# Designing a helical binder against a Hyphomicrobiales plasmid maintenance system killer

## The site and the starting interface

The target is a plasmid maintenance system killer protein from Hyphomicrobiales, a name usually given to the toxin half of a toxin–antitoxin pair.

Target sequence: MKIRSVRHKGLKRYIEDDDAKGIRPDLINRVRNILAMLISAVDIDGINGPPGWRIHRLTGDRAGTWSISASGNWRITFELEDGEIGSLDLEDYH

The binder is a 91-residue helical miniprotein.

Starting binder sequence: SKEEVYEFGLENILTIEYFYKQGNKDMFEAEVGGFEASADLKDLGKVDKEAYEKLKKILEEYEKTKDDEKVVEELLKVMKKHYEEVKKELQ

Predicted starting complex, target first:
Amino acid sequence: MKIRSVRHKGLKRYIEDDDAKGIRPDLINRVRNILAMLISAVDIDGINGPPGWRIHRLTGDRAGTWSISASGNWRITFELEDGEIGSLDLEDYH
Amino acid sequence: SKEEVYEFGLENILTIEYFYKQGNKDMFEAEVGGFEASADLKDLGKVDKEAYEKLKKILEEYEKTKDDEKVVEELLKVMKKHYEEVKKELQ
Repeated sequence: MKIRSVRHKGLKRYIEDDDAKGIRPDLINRVRNILAMLISAVDIDGINGPPGWRIHRLTGDRAGTWSISASGNWRITFELEDGEIGSLDLEDYH
Repeated sequence: SKEEVYEFGLENILTIEYFYKQGNKDMFEAEVGGFEASADLKDLGKVDKEAYEKLKKILEEYEKTKDDEKVVEELLKVMKKHYEEVKKELQ
């Protein structure tokens, strides 16, 4: 799927410039795998992975936002609009 | 929580196993290296030094042998044993 916008500056730098300096070293390998899956997915049905990625939609204030675990304490979040990924972010979670 | 730290460790190893079974060598290698460097593994070391040292040794041996099946088996065996022990303690 096309990535329309990226909130996290380090993640944007990685996607656009192949420069991982703005991402925690301990997250880079998981982030790369998650991005590879998101980019290769044709639609929402192609968004899948191992159970430990804990792919799900958030509820409450952030209802409709997708979450994928980058680690126990970090997650990638994004929104889907017209088959495109928006507001892609890397967040400290917990 | 102490239980969550073990859960995160196990989830990493299950992710490694997933890509091994899928035959996805590139993602498998990334997950193995990612686990070795991860905060999840370091956090486990803060609560269970024995488990941490066993897991690190398995990962170091993998760098020498490149035996994908063996690293998956040994990581699971160690992590499941230590997780079961802590679950019994917390019940």

Structures and outcomes alike were computed, the outcomes resting on how a model rated each interface; nothing here was measured.

The site combines target helices carrying Asn29, Arg30, Arg32 and Asn33 with a loop region around Pro50, Gly52, Trp53 and Arg54, and a turn at Gly72. In the starting model, binder helix 1 lay along the loop region, helix 2 faced the target's Asn29, Arg30 and Asn33, and helix 3 reached Gly72 through Asp40.

## Around Arg54 and Gly72

The first candidate paired Glu11 to Lys with Ala30 to Glu. All told, this variant was predicted to bind the target much more weakly, and the running best stayed as it was. Glu11, on helix 1, had touched the target's Gly52 and formed a salt bridge with its Arg54, while Ala30's backbone had hydrogen-bonded to Asn29. Neither new residue was placed with confidence. Lysine would bring positive charge towards a positive arginine, a plausible cause, though the pair was not separated.

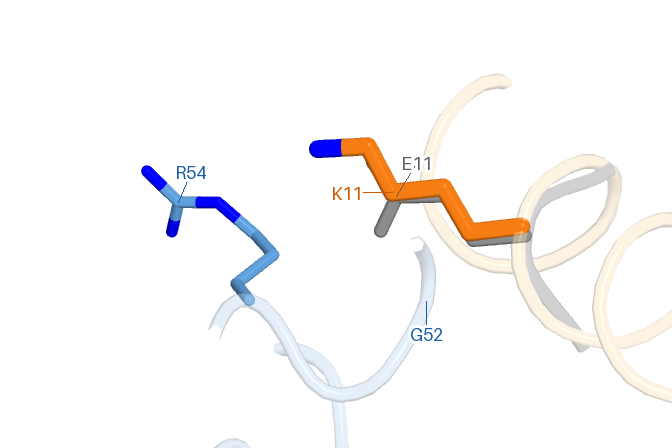
Glu11 to Lys beside the target's Gly52 and Arg54, with the old side chain in gray, the new one in orange and target residues in blue. In every panel, a dashed line is a polar contact in that particular model; the text goes by what most predictions agree on, which may be fewer bonds.

The next candidate carried Gly34 to Ala and Asp40 to Glu. With these, the binder was predicted to form a far weaker interaction than that of the running best, so neither was kept. Gly34, on helix 2, had made only slight contact with the target's Asp26 and Asn29. Asp40's side chain had hydrogen-bonded to the backbone of Gly72. Glutamate keeps the charge but is longer, which may have disturbed that bond; the model gave no reliable placement to check.

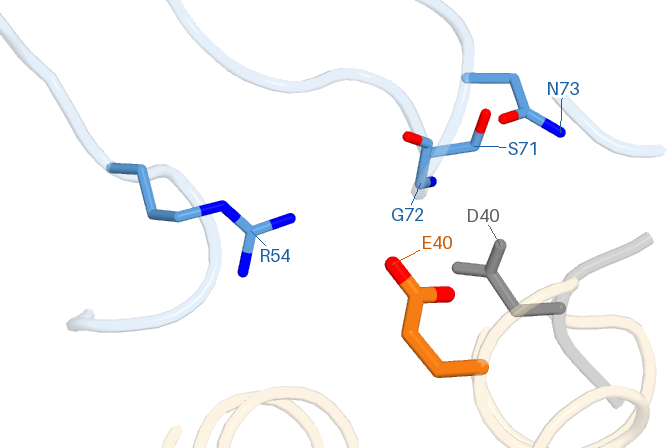
Asp40 to Glu near the target's Arg54, Ser71, Gly72 and Asn73.

## Helix 1 over Gly72 and Pro50

It was through Phe8 to Tyr and Thr15 to Trp that the binder was modified next, and its predicted affinity for the target fell sharply. The running best was unchanged. Phe8 had rested on the target's Gly72 and Thr15 on its Pro50. Tryptophan is far bulkier than threonine and may have crowded the Pro50 region, but the new contacts could not be read with confidence, nor could the two mutations be told apart.

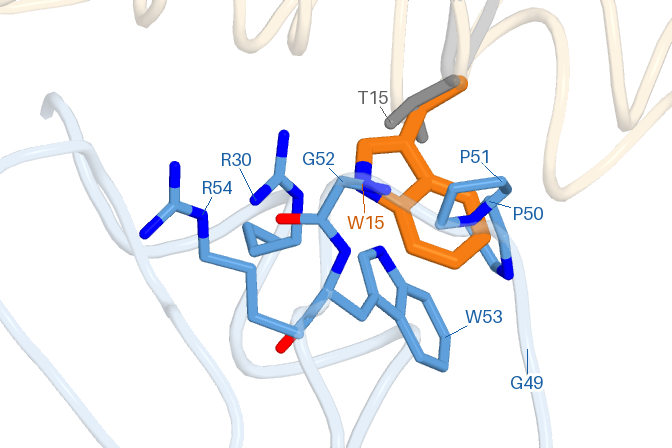
Thr15 to Trp, laid onto the earlier design's pose, near the target's Pro50, Gly52 and Trp53.

Phe8 to Val was then tried alone. With it, the overall complex seemed more tightly bound in the prediction, and the mutation was carried forward. Valine still rested on the target's Gly72, just as phenylalanine had. The smaller side chain may simply have been enough to cover a glycine, but the listed contacts, being the same, do not explain the gain.

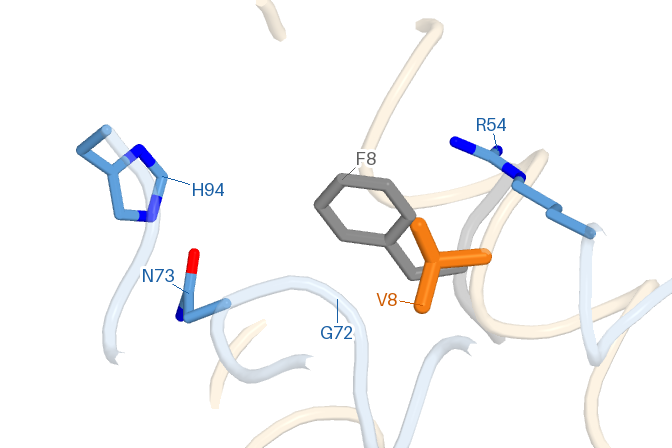
Phe8 to Val beside the target's Gly72, with Arg54, Asn73 and His94 nearby.

## Helix 2 over Asn29 and Arg30

If Ala30 to Phe were made on this new running best, binding to the target would, by the prediction, be severely compromised. It was dropped. Ala30 had touched the target's Asn29 and bonded to it through its backbone. Phe30 bonded instead to Arg32 through its backbone and lay against Arg32 and Ala36, with the binder shifted. Asn12 now bonded to Asn29, Thr15 touched Trp53 and Tyr18 bonded to Asn48, but Val8 lost Gly72 and Glu11 lost both Gly52 and its Arg54 salt bridge. The large ring probably did not fit the earlier pose.

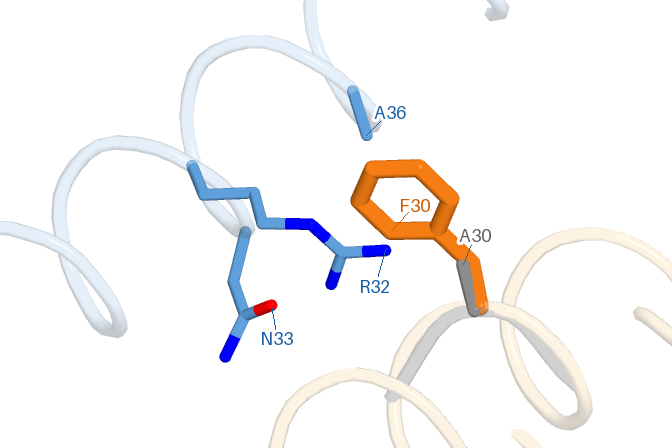
Ala30 to Phe near the target's Arg32, Asn33 and Ala36, with the old binder laid onto the new pose.

Record for Tyr18 to Phe with Glu31 to Asn. Predicted outcome: a large loss of affinity, with the running best retained. Tyr18, on helix 1, had rested on the target's Gly49 and Pro50. Glu31, on helix 2, had touched Arg30, formed a salt bridge with it and hydrogen-bonded to Asn33. Asparagine has no charge with which to keep that salt bridge, a likely contributor, though neither new side chain was confidently placed and the loss cannot be assigned.

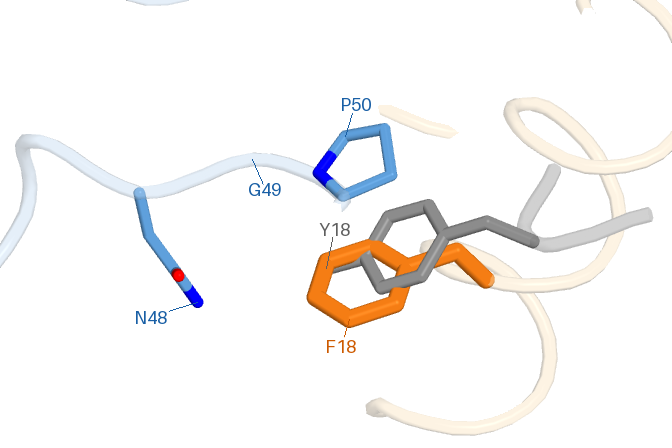
Tyr18 to Phe near the target's Asn48, Gly49 and Pro50.

## The Pro50 to Trp53 stretch and the neighbouring turn

The next candidate combined Glu11 to Ser with Phe19 to Leu. All told, the variant was predicted to bind much more weakly and was not kept. Ser11 made only slight contact with the target's Gly52 and lost the Arg54 salt bridge; Leu19 kept Pro50 but lost Trp53. Elsewhere, Thr15's side chain bonded to Gly52's backbone, Tyr18 reached Pro51 and Met27 reached Trp53, while Glu31 lost its bond to Asn33. Losing the charge facing Arg54 probably hurt, but the share owed to each mutation is unknown.

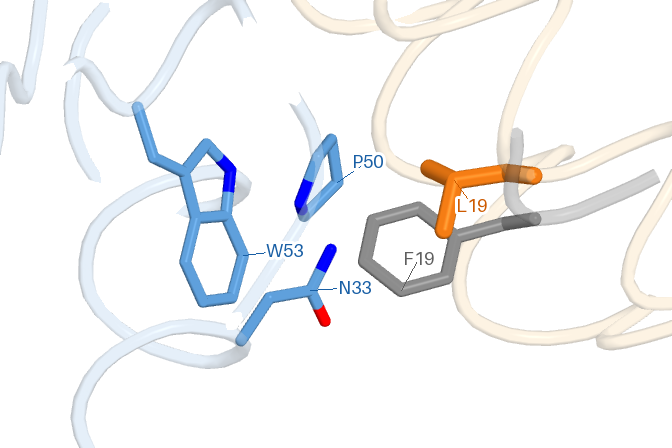
Phe19 to Leu near the target's Asn33, Pro50 and Trp53.

Carrying Tyr18 to Gly and Ser38 to His, the binder was predicted to form an interaction far weaker than that of the running best, which stood. Gly18 kept only a trace of contact with the target's Pro50. His38, in the loop before helix 3, did better than the serine it replaced: its side chain bonded to Ala70's backbone and it lay against Ser71. Glu11 also touched Arg54, though Ala30 lost its contact with Asn29. Glycine has no side chain to cover the loop, which may have outweighed the gains.

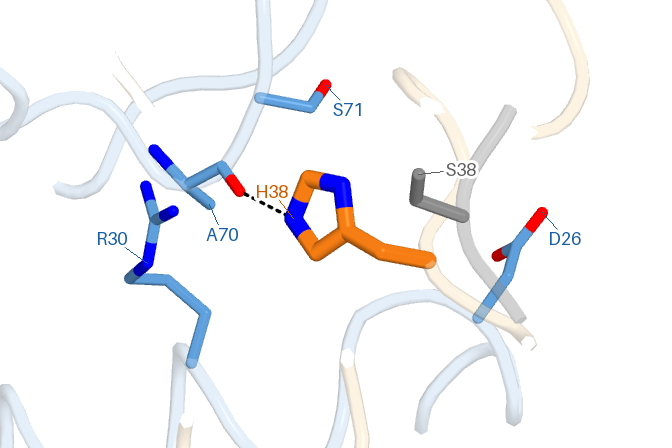
Ser38 to His near the target's Asp26, Arg30, Ala70 and Ser71.

It was through Asp40 to Arg, alone, that the binder was modified next, and its predicted affinity fell steeply. The mutation was discarded. Asp40 had touched the target's Ser71 and bonded through its side chain to Gly72's backbone; Arg40 merely rested on Gly72. Glu11 gained a backbone-to-backbone bond with Gly52 and a contact with Arg54, and Thr15's side chain bonded to Gly52's backbone. Against that, Val8 lost Gly72, Met27 lost its backbone bond to Asn33, and Glu31 no longer lay against Arg30. Swapping a small negative side chain for a long positive one probably cost the anchor at Gly72.

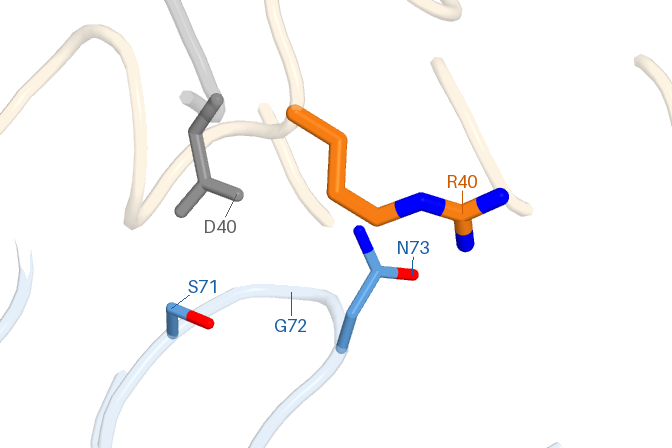
Asp40 to Arg near the target's Ser71, Gly72 and Asn73.

## Arg30, Arg32 and the middle of helix 2

Val8 to Gln and Ala30 to Glu came together. With them, the overall complex seemed more tightly bound in the prediction, and both were carried forward. Gln8 still rested on the target's Gly72. Glu30 kept the backbone bond to Asn29 and added a side-chain bond to it, a salt bridge with Arg32 and contact with Asn33. Negative charge facing Arg32 is a sensible reason for the gain, although the pair was not split. The same Ala30 to Glu had appeared in the first candidate, beside Glu11 to Lys, so its value may depend on its company.

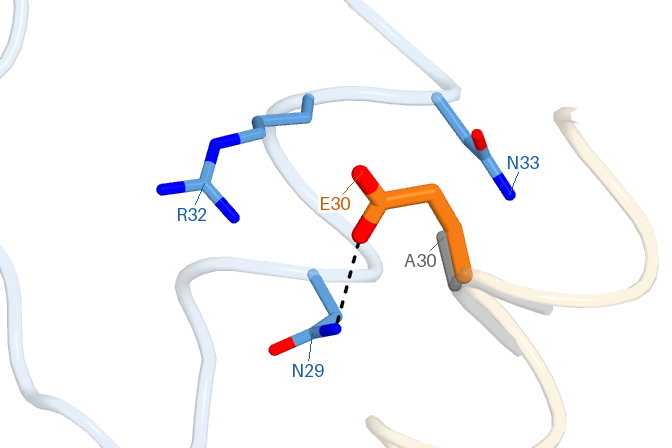
Ala30 to Glu near the target's Asn29, Arg32 and Asn33.

If Glu31 to Asp and Ser38 to Leu were made, binding would, by the prediction, be badly compromised. The running best was kept. Glu31 had held the target's Arg30 and bonded to Asn33, whereas Ser38 had made only slight contact with Asp26. Aspartate has the same charge but is shorter, so it may not have reached as well. No trustworthy placement was available to test this, and leucine's part is unknown.

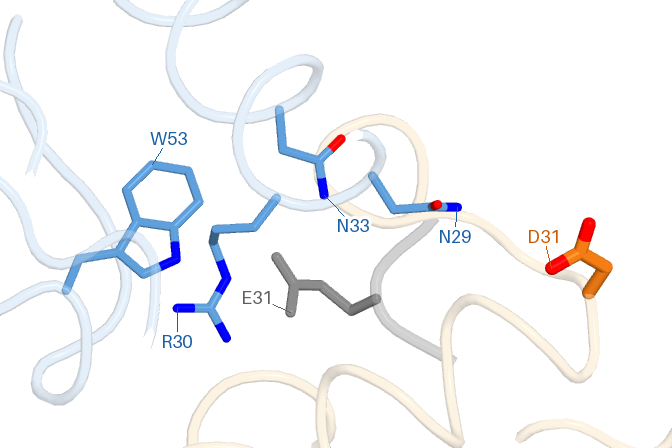
Glu31 to Asp, laid onto the earlier design's pose, near the target's Asn29, Arg30, Asn33 and Trp53.

Record for Glu31 to Leu with Asp40 to Ser. Predicted outcome: a large loss of affinity, and no change to the running best. Leu31 touched only the target's Asn33, and Ser40 bonded to Asn29 instead of Gly72. The binder shifted: Glu11 formed a salt bridge with Arg30, Asn12 bonded to Asn33 rather than Arg30, and Tyr18 bonded to Asn48, while Gln8 lost Gly72 and Phe19 lost Pro50. Uncharged leucine could not replace Glu31's salt bridge, probably part of the cost.

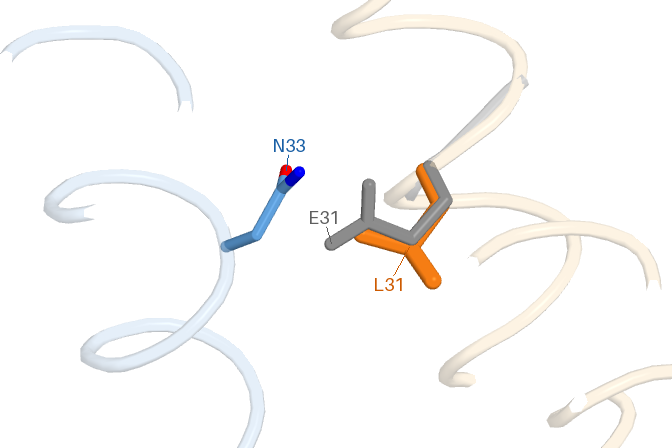
Glu31 to Leu near the target's Asn33, with the old binder laid onto the new pose.

Met27 to Arg and Glu31 to Arg followed. All told, this variant was predicted to bind the target much more weakly, and it was set aside. Met27 had touched the target's Asn33 and bonded to it through its backbone; Glu31 had paired with Arg30. An arginine at position 31 would probably repel Arg30. The model was unsure of both new side chains, so Met27's share of the loss stays open.

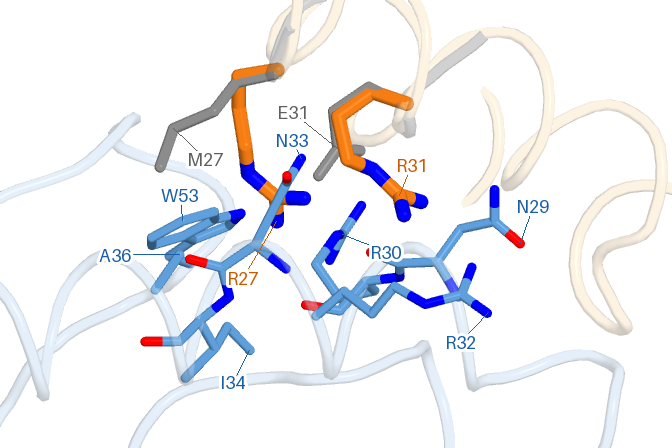
Met27 to Arg and Glu31 to Arg, laid onto the earlier design's pose, near the target's Arg30, Arg32 and Asn33.

Carrying Glu31 to Lys and Asp40 to Tyr, the binder was predicted to form an interaction far weaker than that of the running best, which again stood. Both original residues were anchors, Glu31 to the target's Arg30 and Asn33, Asp40 to Gly72's backbone. Lysine, like arginine, reverses the charge facing Arg30, a likely problem. The uncertain model showed no replacement contacts, and tyrosine's effect was not isolated.

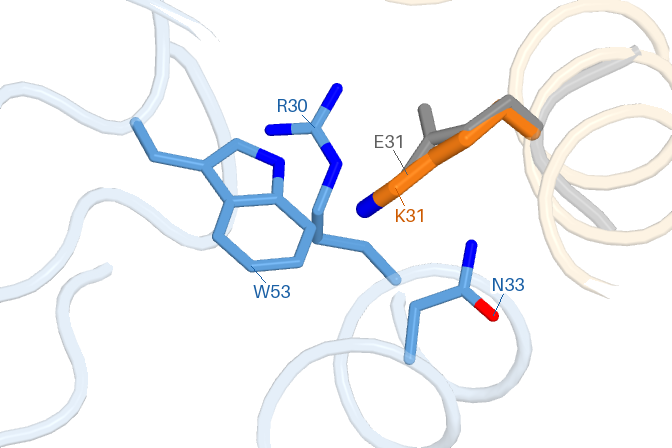
Glu31 to Lys, laid onto the earlier design's pose, near the target's Arg30, Asn33 and Trp53.

## From the rim back to the center

It was through Ala37 to Gly and Ala39 to Leu that the binder was modified next, and its predicted affinity dropped sharply. Neither was kept. Both alanines, at the end of helix 2 and the start of helix 3, had made only slight contact with the target's Asp26. Those contacts do not explain so large a loss. Glycine tends to loosen helices, which may have mattered, but the new pose was too uncertain to say.

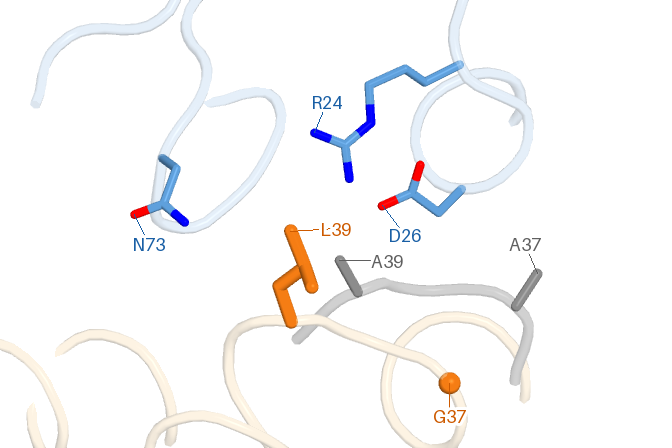
Ala37 to Gly and Ala39 to Leu near the target's Arg24, Asp26 and Asn73.

Asn12 to Glu was joined by Glu30 to Ser. With both, the overall complex seemed much more loosely bound in the prediction, and the running best was retained. Asn12 had hydrogen-bonded to the target's Arg30, and Glu30 had engaged Asn29, Arg32 and Asn33. Serine is short and uncharged, so the salt bridge with Arg32 could not survive. That probably contributed, but no dependable contacts were modelled for either new residue.

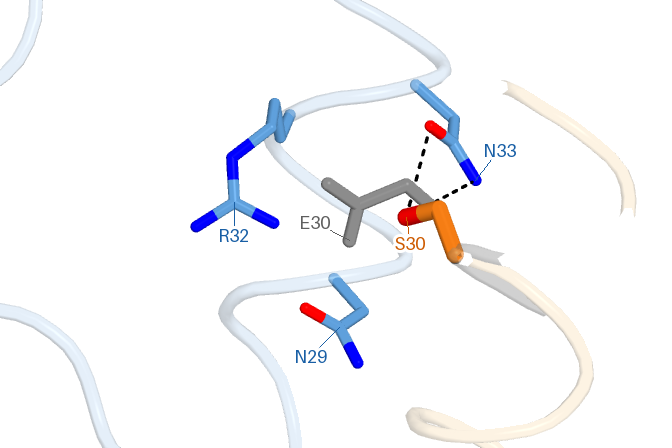
Glu30 to Ser near the target's Asn29, Arg32 and Asn33.

If Phe19 to Tyr and Asp43 to Ser were made, binding would, by the prediction, be severely compromised. They were not adopted. Phe19 had rested on the target's Pro50 and Trp53; Asp43, on helix 3, had made only slight contact with Asn73. Tyrosine keeps the ring but adds a polar hydroxyl, which may have suited that nonpolar contact less well. The new arrangement was not confidently modelled.

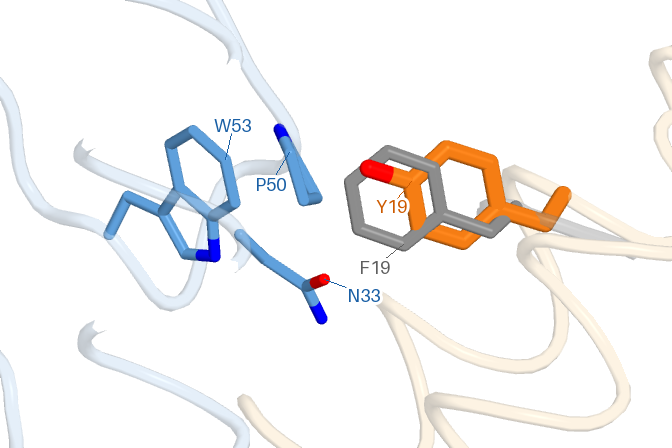
Phe19 to Tyr near the target's Asn33, Pro50 and Trp53.

Record for Gln8 to Asn with Glu31 to Phe. Predicted outcome: a large loss of affinity, leaving the running best in place. Gln8 had rested on the target's Gly72, and Glu31 had held Arg30 and Asn33. Phenylalanine cannot form a salt bridge with Arg30, a probable factor. Whether the shorter asparagine also hurt cannot be told, since neither residue was reliably placed.

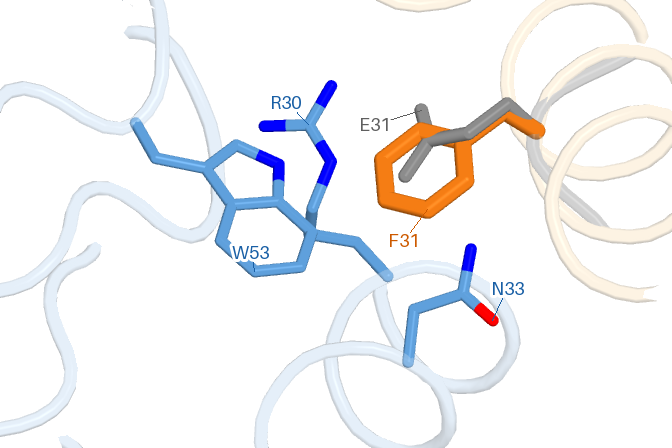
Glu31 to Phe, laid onto the earlier design's pose, near the target's Arg30, Asn33 and Trp53.

Thr15 to Ile and Gly33 to Leu were made together. All told, the variant was predicted to bind the target much more strongly, and both mutations were carried forward. Thr15 had touched only the target's Pro50; Ile15 touched Pro50, Gly52 and Trp53. Leu33, like the glycine before it, made only slight contact with Asn29, and Glu30 lost its backbone bond to that residue. Isoleucine's larger nonpolar side chain probably suited the proline and tryptophan, though leucine's contribution was not isolated.

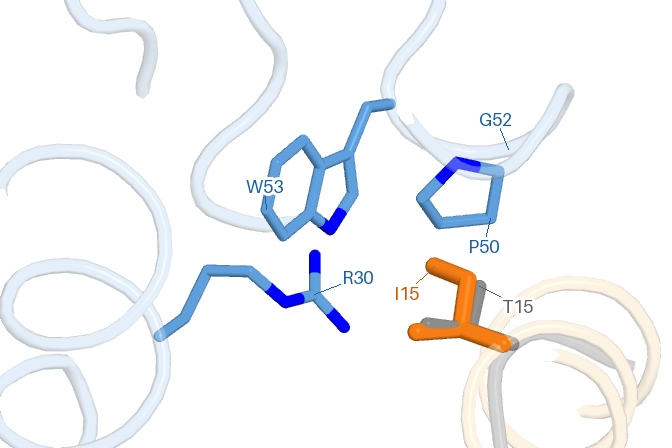
Thr15 to Ile near the target's Arg30, Pro50, Gly52 and Trp53.

That last candidate was the overall best, predicted to bind far more strongly than the starting design. It differs by Phe8 to Gln, Thr15 to Ile, Ala30 to Glu and Gly33 to Leu.

Final binder sequence: SKEEVYEQGLENILIIEYFYKQGNKDMFEEEVLGFEASADLKDLGKVDKEAYEKLKKILEEYEKTKDDEKVVEELLKVMKKHYEEVKKELQ

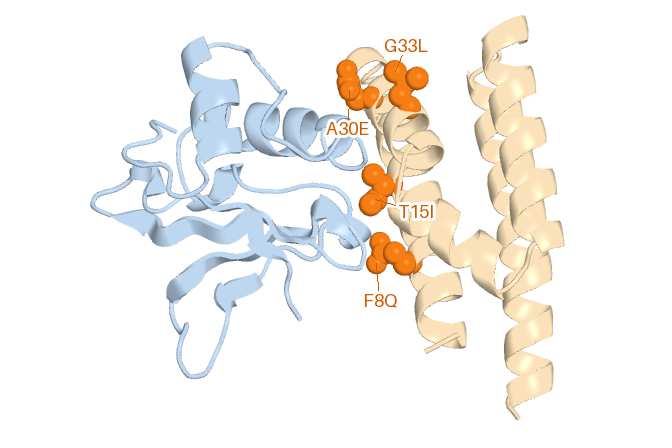
The whole final complex, with the target in pale blue, the binder in pale orange and the side chains that differ from the start as orange spheres.

## What this target wants from a binder

The predictions favor a nonpolar helix 1 face over the target's Pro50 and Trp53. Phe19 is best left alone, and isoleucine at position 15 looks better than threonine, with tryptophan probably too large. Tyr18 belongs over Gly49 and Pro50. All these lessons come from paired mutations. At position 8, beside Gly72, valine alone improved on phenylalanine, and glutamine was accepted in a winning pair.

Helix 2 should present negative charge to the target's arginines. Glu31 faces Arg30, and every replacement tried, whether shorter, neutral, nonpolar or positive, came with a large predicted loss, though always alongside another mutation. Glu30 suits Arg32, whereas phenylalanine there was harmful on its own. Keeping Glu11 opposite Arg54 is also favored, with less certainty.

On helix 3, Asp40 should stay to hold Gly72's backbone: arginine alone was costly, and glutamate, serine and tyrosine all appeared in losing pairs. Positive charge facing the arginines, oversized rings on helix 2 and casual changes where helix 2 meets helix 3 are best avoided. Whether the final design really binds remains unknown.